Substitutions in an antibody Fv against a MarR family transcriptional regulator

The target was a MarR family transcriptional regulator, possibly one domain of it: MDKKALLFEMIRKRSEKSFSDGGDGFVFASMLSFDVGLNSRIVKRMLDSAVRTGLLEKVDRGIGREHKYRVTQQFTQLIH

The starting Fv had a heavy chain (HC) and a light chain (LC), each numbered sequentially: VH: QVQLVQSGAEVKKPGASVKVSCKAFGYDSDFPFKHWVRQAPGQGLEWVGWIIDLIDIIRYAQKFQGRVTMTRDTSISTAYMELSRLRSDDTAVYYCARNVNLRYGALESWGQGTMVTVSS VL: DIQMTQSPSSVSASVGDRVTIACQASQYSSSPLNWYQQRPGKAPQLLIYATSNRESGVPSRFSGSGSGTDFTLTINSLQPEDFATYYCQQHHNGRYTFGGGTKLEIK

The two are predicted to dock like this:
Amino acid sequence: MDKKALLFEMIRKRSEKSFSDGGDGFVFASMLSFDVGLNSRIVKRMLDSAVRTGLLEKVDRGIGREHKYRVTQQFTQLIH
Amino acid sequence: QVQLVQSGAEVKKPGASVKVSCKAFGYDSDFPFKHWVRQAPGQGLEWVGWIIDLIDIIRYAQKFQGRVTMTRDTSISTAYMELSRLRSDDTAVYYCARNVNLRYGALESWGQGTMVTVSS
Amino acid sequence: DIQMTQSPSSVSASVGDRVTIACQASQYSSSPLNWYQQRPGKAPQLLIYATSNRESGVPSRFSGSGSGTDFTLTINSLQPEDFATYYCQQHHNGRYTFGGGTKLEIK
């Protein structure tokens, strides 16, 4: 399976589960790295690229803190 | 900055298929939308569909569902559109176009177009 | 799907004129509207994105405005290179729709 396709499948599923559990939909990059078996630098680069395209959004957590990502409403609408 | 170069003109008979290619140069985004838009002679622009270049998410216009297939080969930065069971009213210039910002949905870059002529 | 209605379908004007082109969506979309210019024999080019923002290199005589379902493109002080066909475009639920086009001809 394409690792990029798996990455987007995993963040979509995890964001949706977070929302259904009453959460905010945000997922840590480290969890996604574990899911897809890629190092965190590669995963962060892919996630940041998807943020620029508008598929994802991220939380600015300040210097030295791991970033969190979630699917945007627009991306959710594309795949429903 | 990004250039899209399309395959050459095609002449086809009704009932045949055509596959048009669109190669990107100067590519710097992992997740662009590649669109196909056609224009019959003297007519307006008609959206055919899009594919996200690096993942298998696709959307077709309802009119083309069942006759169009969009694919990609990321190793050569190329997107393809195949239209089957051609008829004379499929005669058009077929453009590829690129969107990199889903919020706006603007088609920032366009290929030069590929003329597809369907005639007996 | 959203239908995009452009008016007029054709307009004749002289260099220096002010021209206004309308685009109306059949229903509201939260997505902004974009405008394209297509010169004869050429591919379309992005002119205005997100209702009112000029693409890089687009002269200030082009302006876009609108909200809801009603949008306009205005060209002030028309120049010879502006004689082209103009299209509006929007997306809704992942599907794209273009207006029928407005052909701007020299009088």

All structures and binding effects were computed, and only experiments could confirm them.

The first mutant, HC D30→T/F31→L/R59→I, was predicted to be tolerated. HC D30 had hydrogen-bonded to target S49, HC F31 had lain against target F8, S49, A50 and L55, and HC R59 had bonded to the backbone of target L78. These contacts disappeared, but the Fv shifted and HC I52 and L54 found new packing, which may have compensated. The starting design remained the parent sequence.

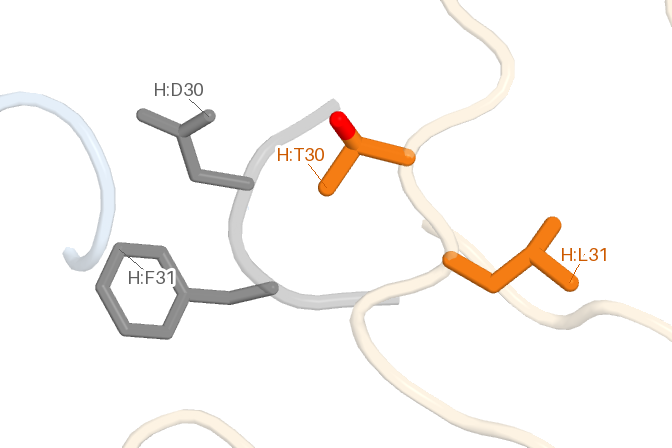
HC F31→L/D30→T, with the old binder overlaid on the new pose, old side chains gray and new ones orange; target residues, elsewhere blue, are too distant to appear. These views use one predicted model apiece and draw its polar contacts as dashes; only those that persist from model to model count as bonds in the text.

HC F31→Y/R103→K with LC G94→R ranked far worse. HC F31 had occupied a largely nonpolar patch, while HC R103 and LC G94 had only grazed target Q74 and L78, respectively. The mutant could not be placed reliably on the target, so the cause stayed unclear.

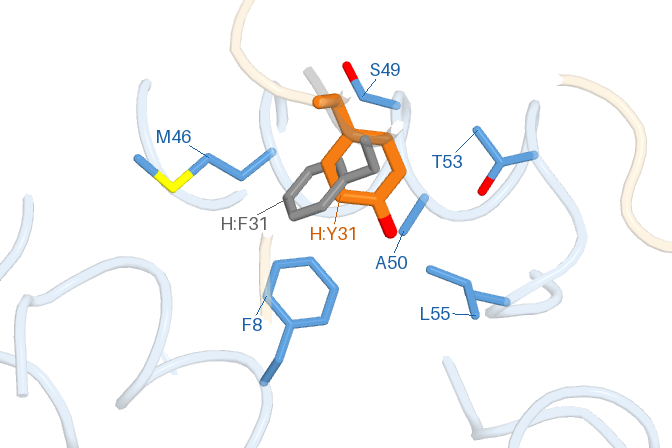
HC F31→Y beside target F8, M46, S49, A50, T53 and L55.

HC D30→T/F31→D/L102→I was predicted to improve binding and became the parent sequence. HC I102 kept the leucine's backbone hydrogen bond with target T53, exchanged packing on target L78 for L55, and added a backbone bond to target Q74. HC positions 30 and 31 largely disengaged, and in the shifted pose HC P32 settled against target T53 and L55. The ring at HC 31 was thus dispensable here, although no single substitution could be credited.

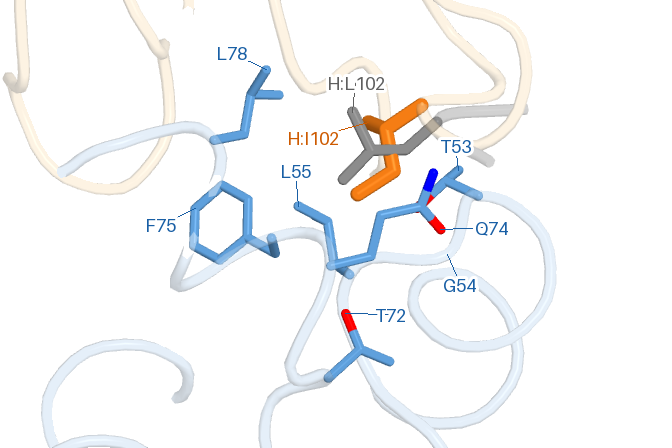
HC L102→I among target T53, G54, L55, Q74, F75 and L78.

For HC I57→L/I102→D/R103→S, the predicted effect was strongly negative, and no dependable pose emerged. HC I57 had contacted target I79, and HC R103 had bonded to the backbone of target V51 and R52. Serine lacks arginine's reach, and aspartate at HC 102 would bring a charge against nonpolar target L55 and F75. Either could have contributed.

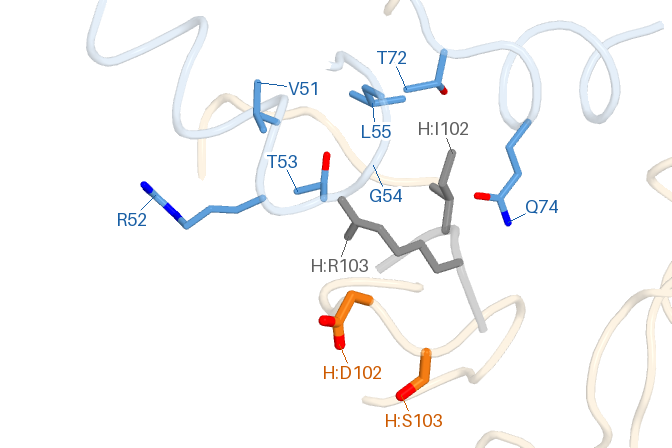
HC I102→D/R103→S, overlaid on the parent pose, near target V51, R52, T53, L55 and Q74.

HC Y27→N/R59→S gave a predicted loss. Neither residue at HC 27 held a stable contact, whereas HC R59 had hydrogen-bonded to the backbone of target I79 and H80. The short serine made neither bond, a plausible cause, and HC R103 also lost its bonds to target V51 and R52.

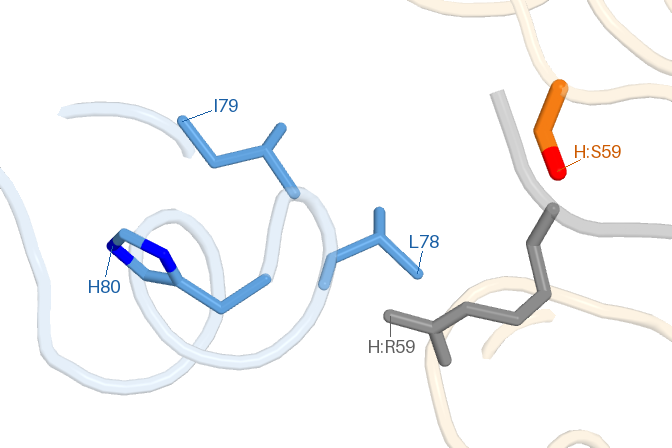
HC R59→S with target L78, I79 and H80.

HC Y27→R/L54→V/I102→V was predicted to impair binding. The smaller HC V54 still reached target F8 but no longer K4. HC V102 retained the backbone bond with target T53 but not the one to Q74, and HC R103 again released target V51 and R52. With HC 27 still out of contact, shortening two interface side chains seemed the likelier explanation.

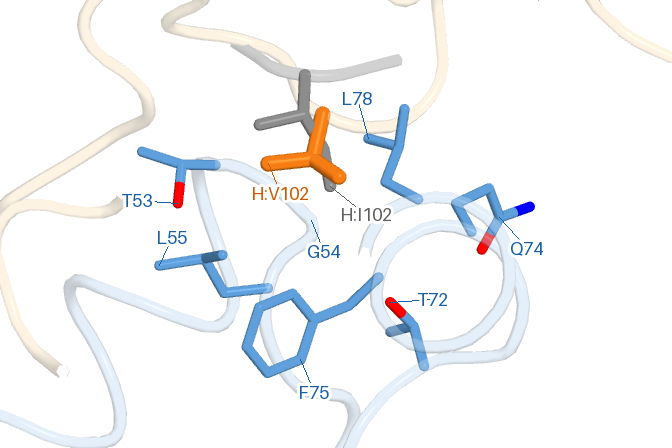
HC I102→V among target T53, G54, L55, Q74 and F75.

HC L54→T with LC H91→D ranked worse. Threonine met target K4 and F8 as leucine had, and LC 91 still only brushed target L78, though HC F33 lost its packing against target F75. A smaller, more polar side chain may have suited target F8 less well, but the contacts explained little.

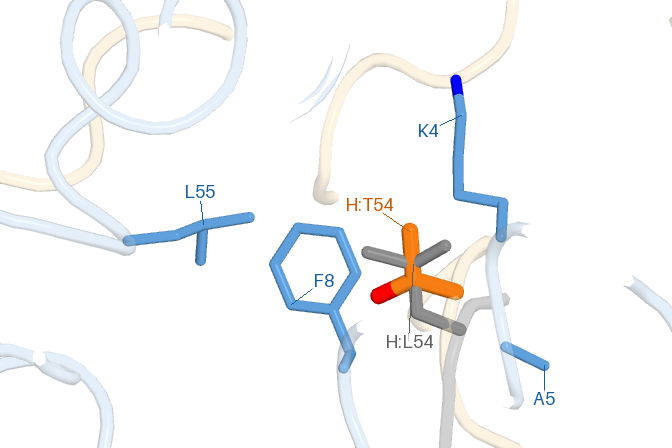
HC L54→T beside target K4, A5, F8 and L55.

HC I52→L/N101→D with LC N93→R brought a predicted gain and was carried forward. The long LC R93 reached target Q77, where asparagine had made no lasting contact. HC 52 gave up its packing against target F75, and HC 101 stayed peripheral. The pose moved, bringing HC S29 into a backbone bond with target R52, HC F33 against target T53 and HC W50 against target L78, so the benefit may have come from the overall fit.

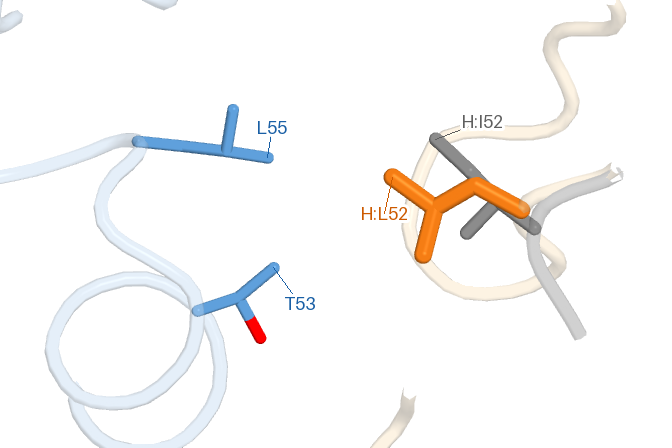
HC I52→L near target T53 and L55, with the old binder overlaid on the new pose.

The predicted effect of HC S29→I/L107→F with LC N53→K was neutral, and the parent sequence was kept. HC 107 and LC 53 did not engage the target before or after. HC 29 lost its bond to target R52, perhaps offset by new packing of HC I102 against target L78.

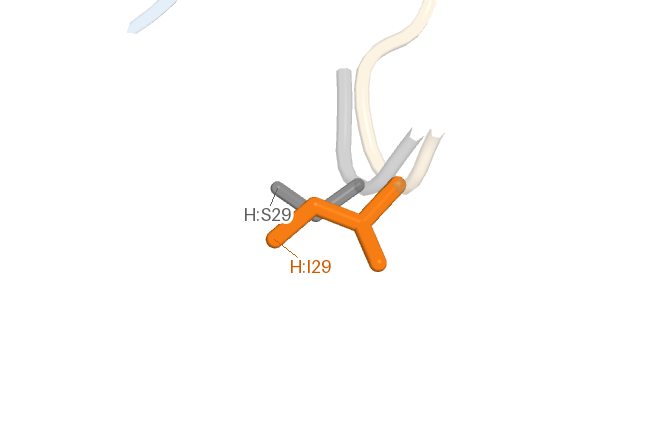
HC S29→I, with no target residue near enough to draw.

HC S29→W/W50→V/V100→S was predicted to be damaging. Valine at HC 50 did not replace the broad indole ring against target L78, and HC F33 left that leucine too. The bond from HC 29 to target R52 and a salt bridge from HC D53 to target K4 also went, while HC 100 remained marginal. Poorer coverage of target L78 was one possible reason.

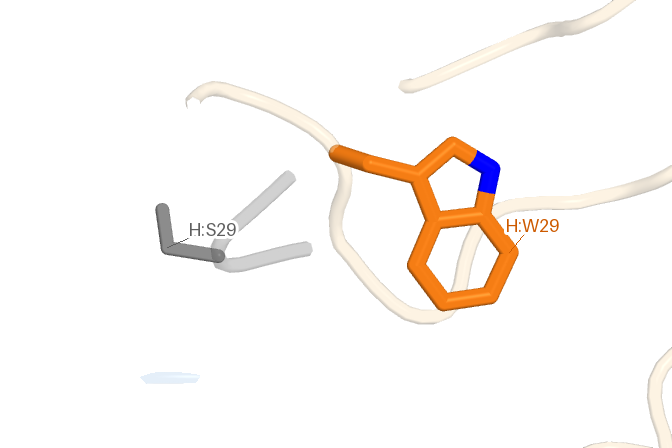
HC S29→W, with the old binder overlaid on the new pose and no target residue in range.

A large predicted loss followed HC S29→G/W50→Y with LC R93→G. HC Y50 hydrogen-bonded to the backbone of target L78 in place of the tryptophan's packing. The glycines gave up the bond to target R52 and most contact with target Q77, and the Fv shifted. Glycine may also have loosened both loops, but the three effects could not be separated.

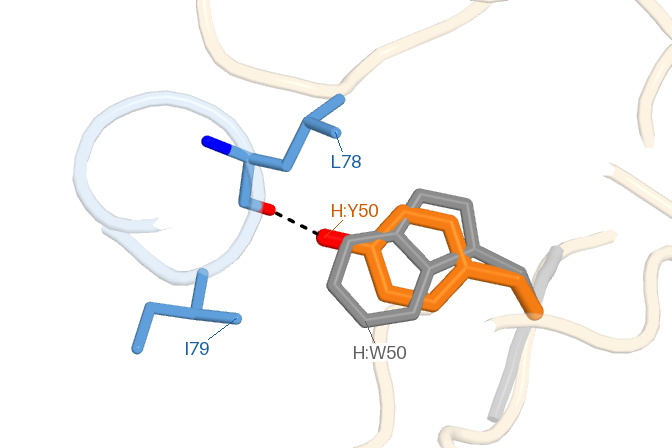
HC W50→Y near target L78 and I79, with the old binder overlaid on the new pose.

HC I55→M/R59→V/D101→P ranked far worse. HC M55 kept target F8 and F75 but lost L55, and valine could not reproduce the bond from HC R59 to the backbone of target L78. In an altered pose, HC P101 lay against target G54, L55, Q74, F75 and L78, far more contact than aspartate had made. That packing apparently did not repay the lost interactions.

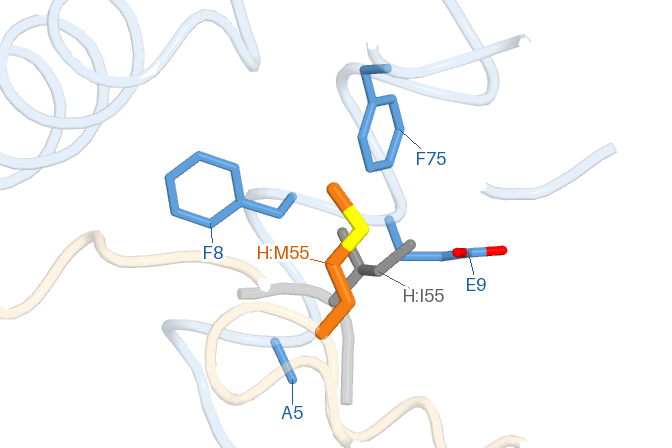
HC I55→M near target A5, F8, E9 and F75, with the old binder overlaid on the new pose.

HC K34→Q with LC H91→E ranked level with the parent sequence and was not adopted. Neither position had a persistent contact in either form. Elsewhere, a new hydrogen bond from HC D31 to target S49 may have balanced the lost bond to target R52 and the approach of two like charges, HC D56 and target D2.

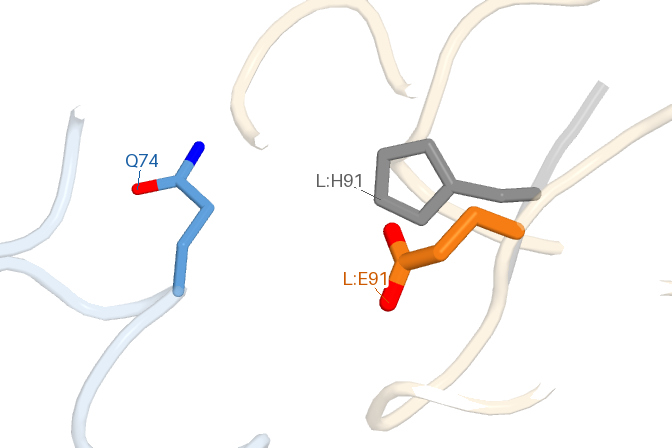
LC H91→E beside target Q74.

HC L52→T/I55→V/R103→Q was predicted to impair binding severely. HC V55 kept the isoleucine's partners, while HC 52 lost its faint contact with target T53 and L55. HC Q103 still rested on target G54 and Q74 but lacked the arginine's bond to the backbone of target V51. That bond may have mattered, as may the reduced nonpolar bulk or the accompanying loss of the salt bridge to target K4.

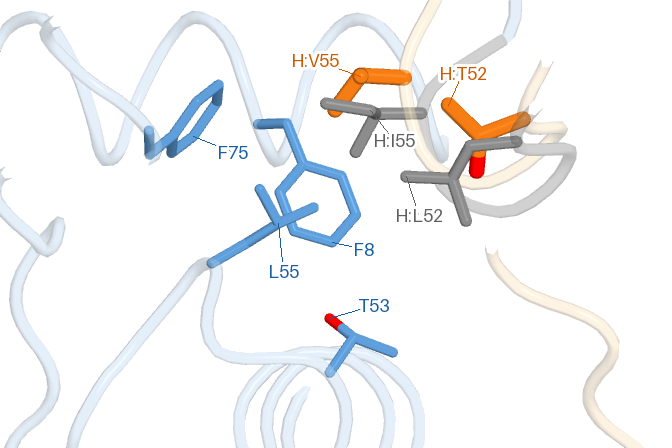
HC I55→V/L52→T with target F8, T53, L55 and F75.

HC F33→Y/I57→M was predicted to be advantageous and became the parent sequence. HC Y33 stayed against target T53 and added a hydrogen bond to its backbone, presumably through the new hydroxyl. It left target L78, which HC M57 contacted as isoleucine had and HC I102 now joined. HC L54 gained a backbone bond to target K4, while the salt bridge to K4 and the bond to target R52 disappeared. The tyrosine's bond was a plausible contributor, though neither substitution was tested alone.

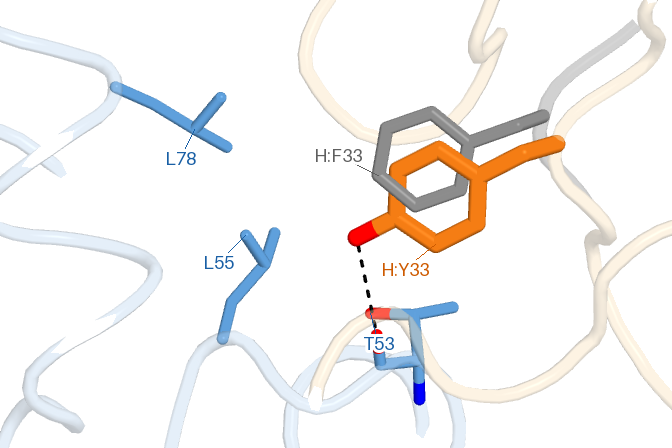
HC F33→Y beside target T53, L55 and L78.

HC S29→I with LC H91→Q/H92→D left predicted binding about unchanged and was not retained. LC Q91 turned a glancing contact with target Q74 into a hydrogen bond, which may have done little more than replace bonds to water. HC 29 still only skimmed target R52, and LC 92 stayed out of contact.

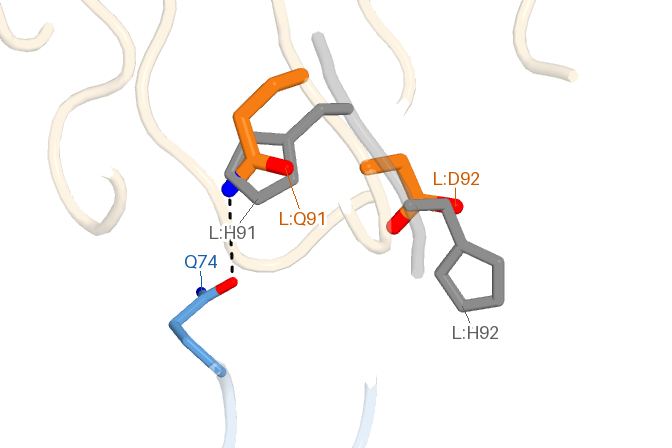
LC H91→Q/H92→D near target Q74.

The best design carried HC D30→T/F31→D/F33→Y/I52→L/I57→M/N101→D/L102→I and LC N93→R. It ranked far better than the start, and its interface was modelled with moderate confidence.

Its sequence was: VH: QVQLVQSGAEVKKPGASVKVSCKAFGYDSTDPYKHWVRQAPGQGLEWVGWILDLIDMIRYAQKFQGRVTMTRDTSISTAYMELSRLRSDDTAVYYCARNVDIRYGALESWGQGTMVTVSS VL: DIQMTQSPSSVSASVGDRVTIACQASQYSSSPLNWYQQRPGKAPQLLIYATSNRESGVPSRFSGSGSGTDFTLTINSLQPEDFATYYCQQHHRGRYTFGGGTKLEIK

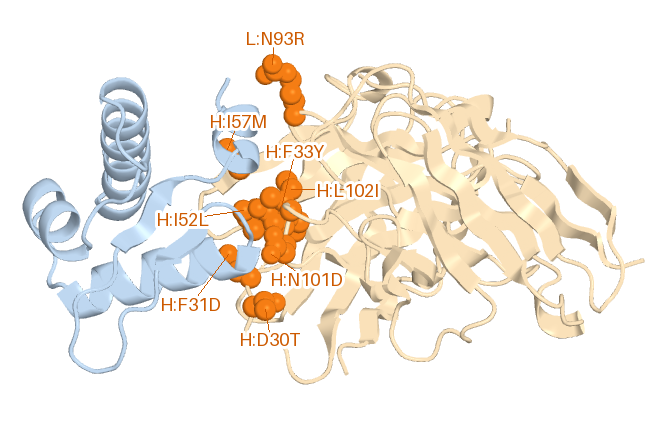
The final complex, with the target pale blue, the binder pale orange and side chains that differ from the start as orange spheres.

Overall, the predictions favored nonpolar packing combined with hydrogen bonds to the target backbone, mostly from the heavy chain. Aliphatic HC L54 and I55 covered target F8, while bulky, nonpolar HC W50, M57 and I102 gathered around target L78. HC Y33 and the backbone of HC I102 bonded to target T53, and long arginines at HC 59 and 103 reached the backbone of target L78 and V51, respectively. LC S30 added a bond to target Q73.

The predictions generally disfavored mutants with smaller or more polar residues at HC 50, 54, 55 or 102, or without either arginine, although one lacking HC R59 was tolerated in a shifted pose. Extra contacts alone did not ensure a predicted gain. Because every mutant combined substitutions, these preferences for individual positions remained inferences.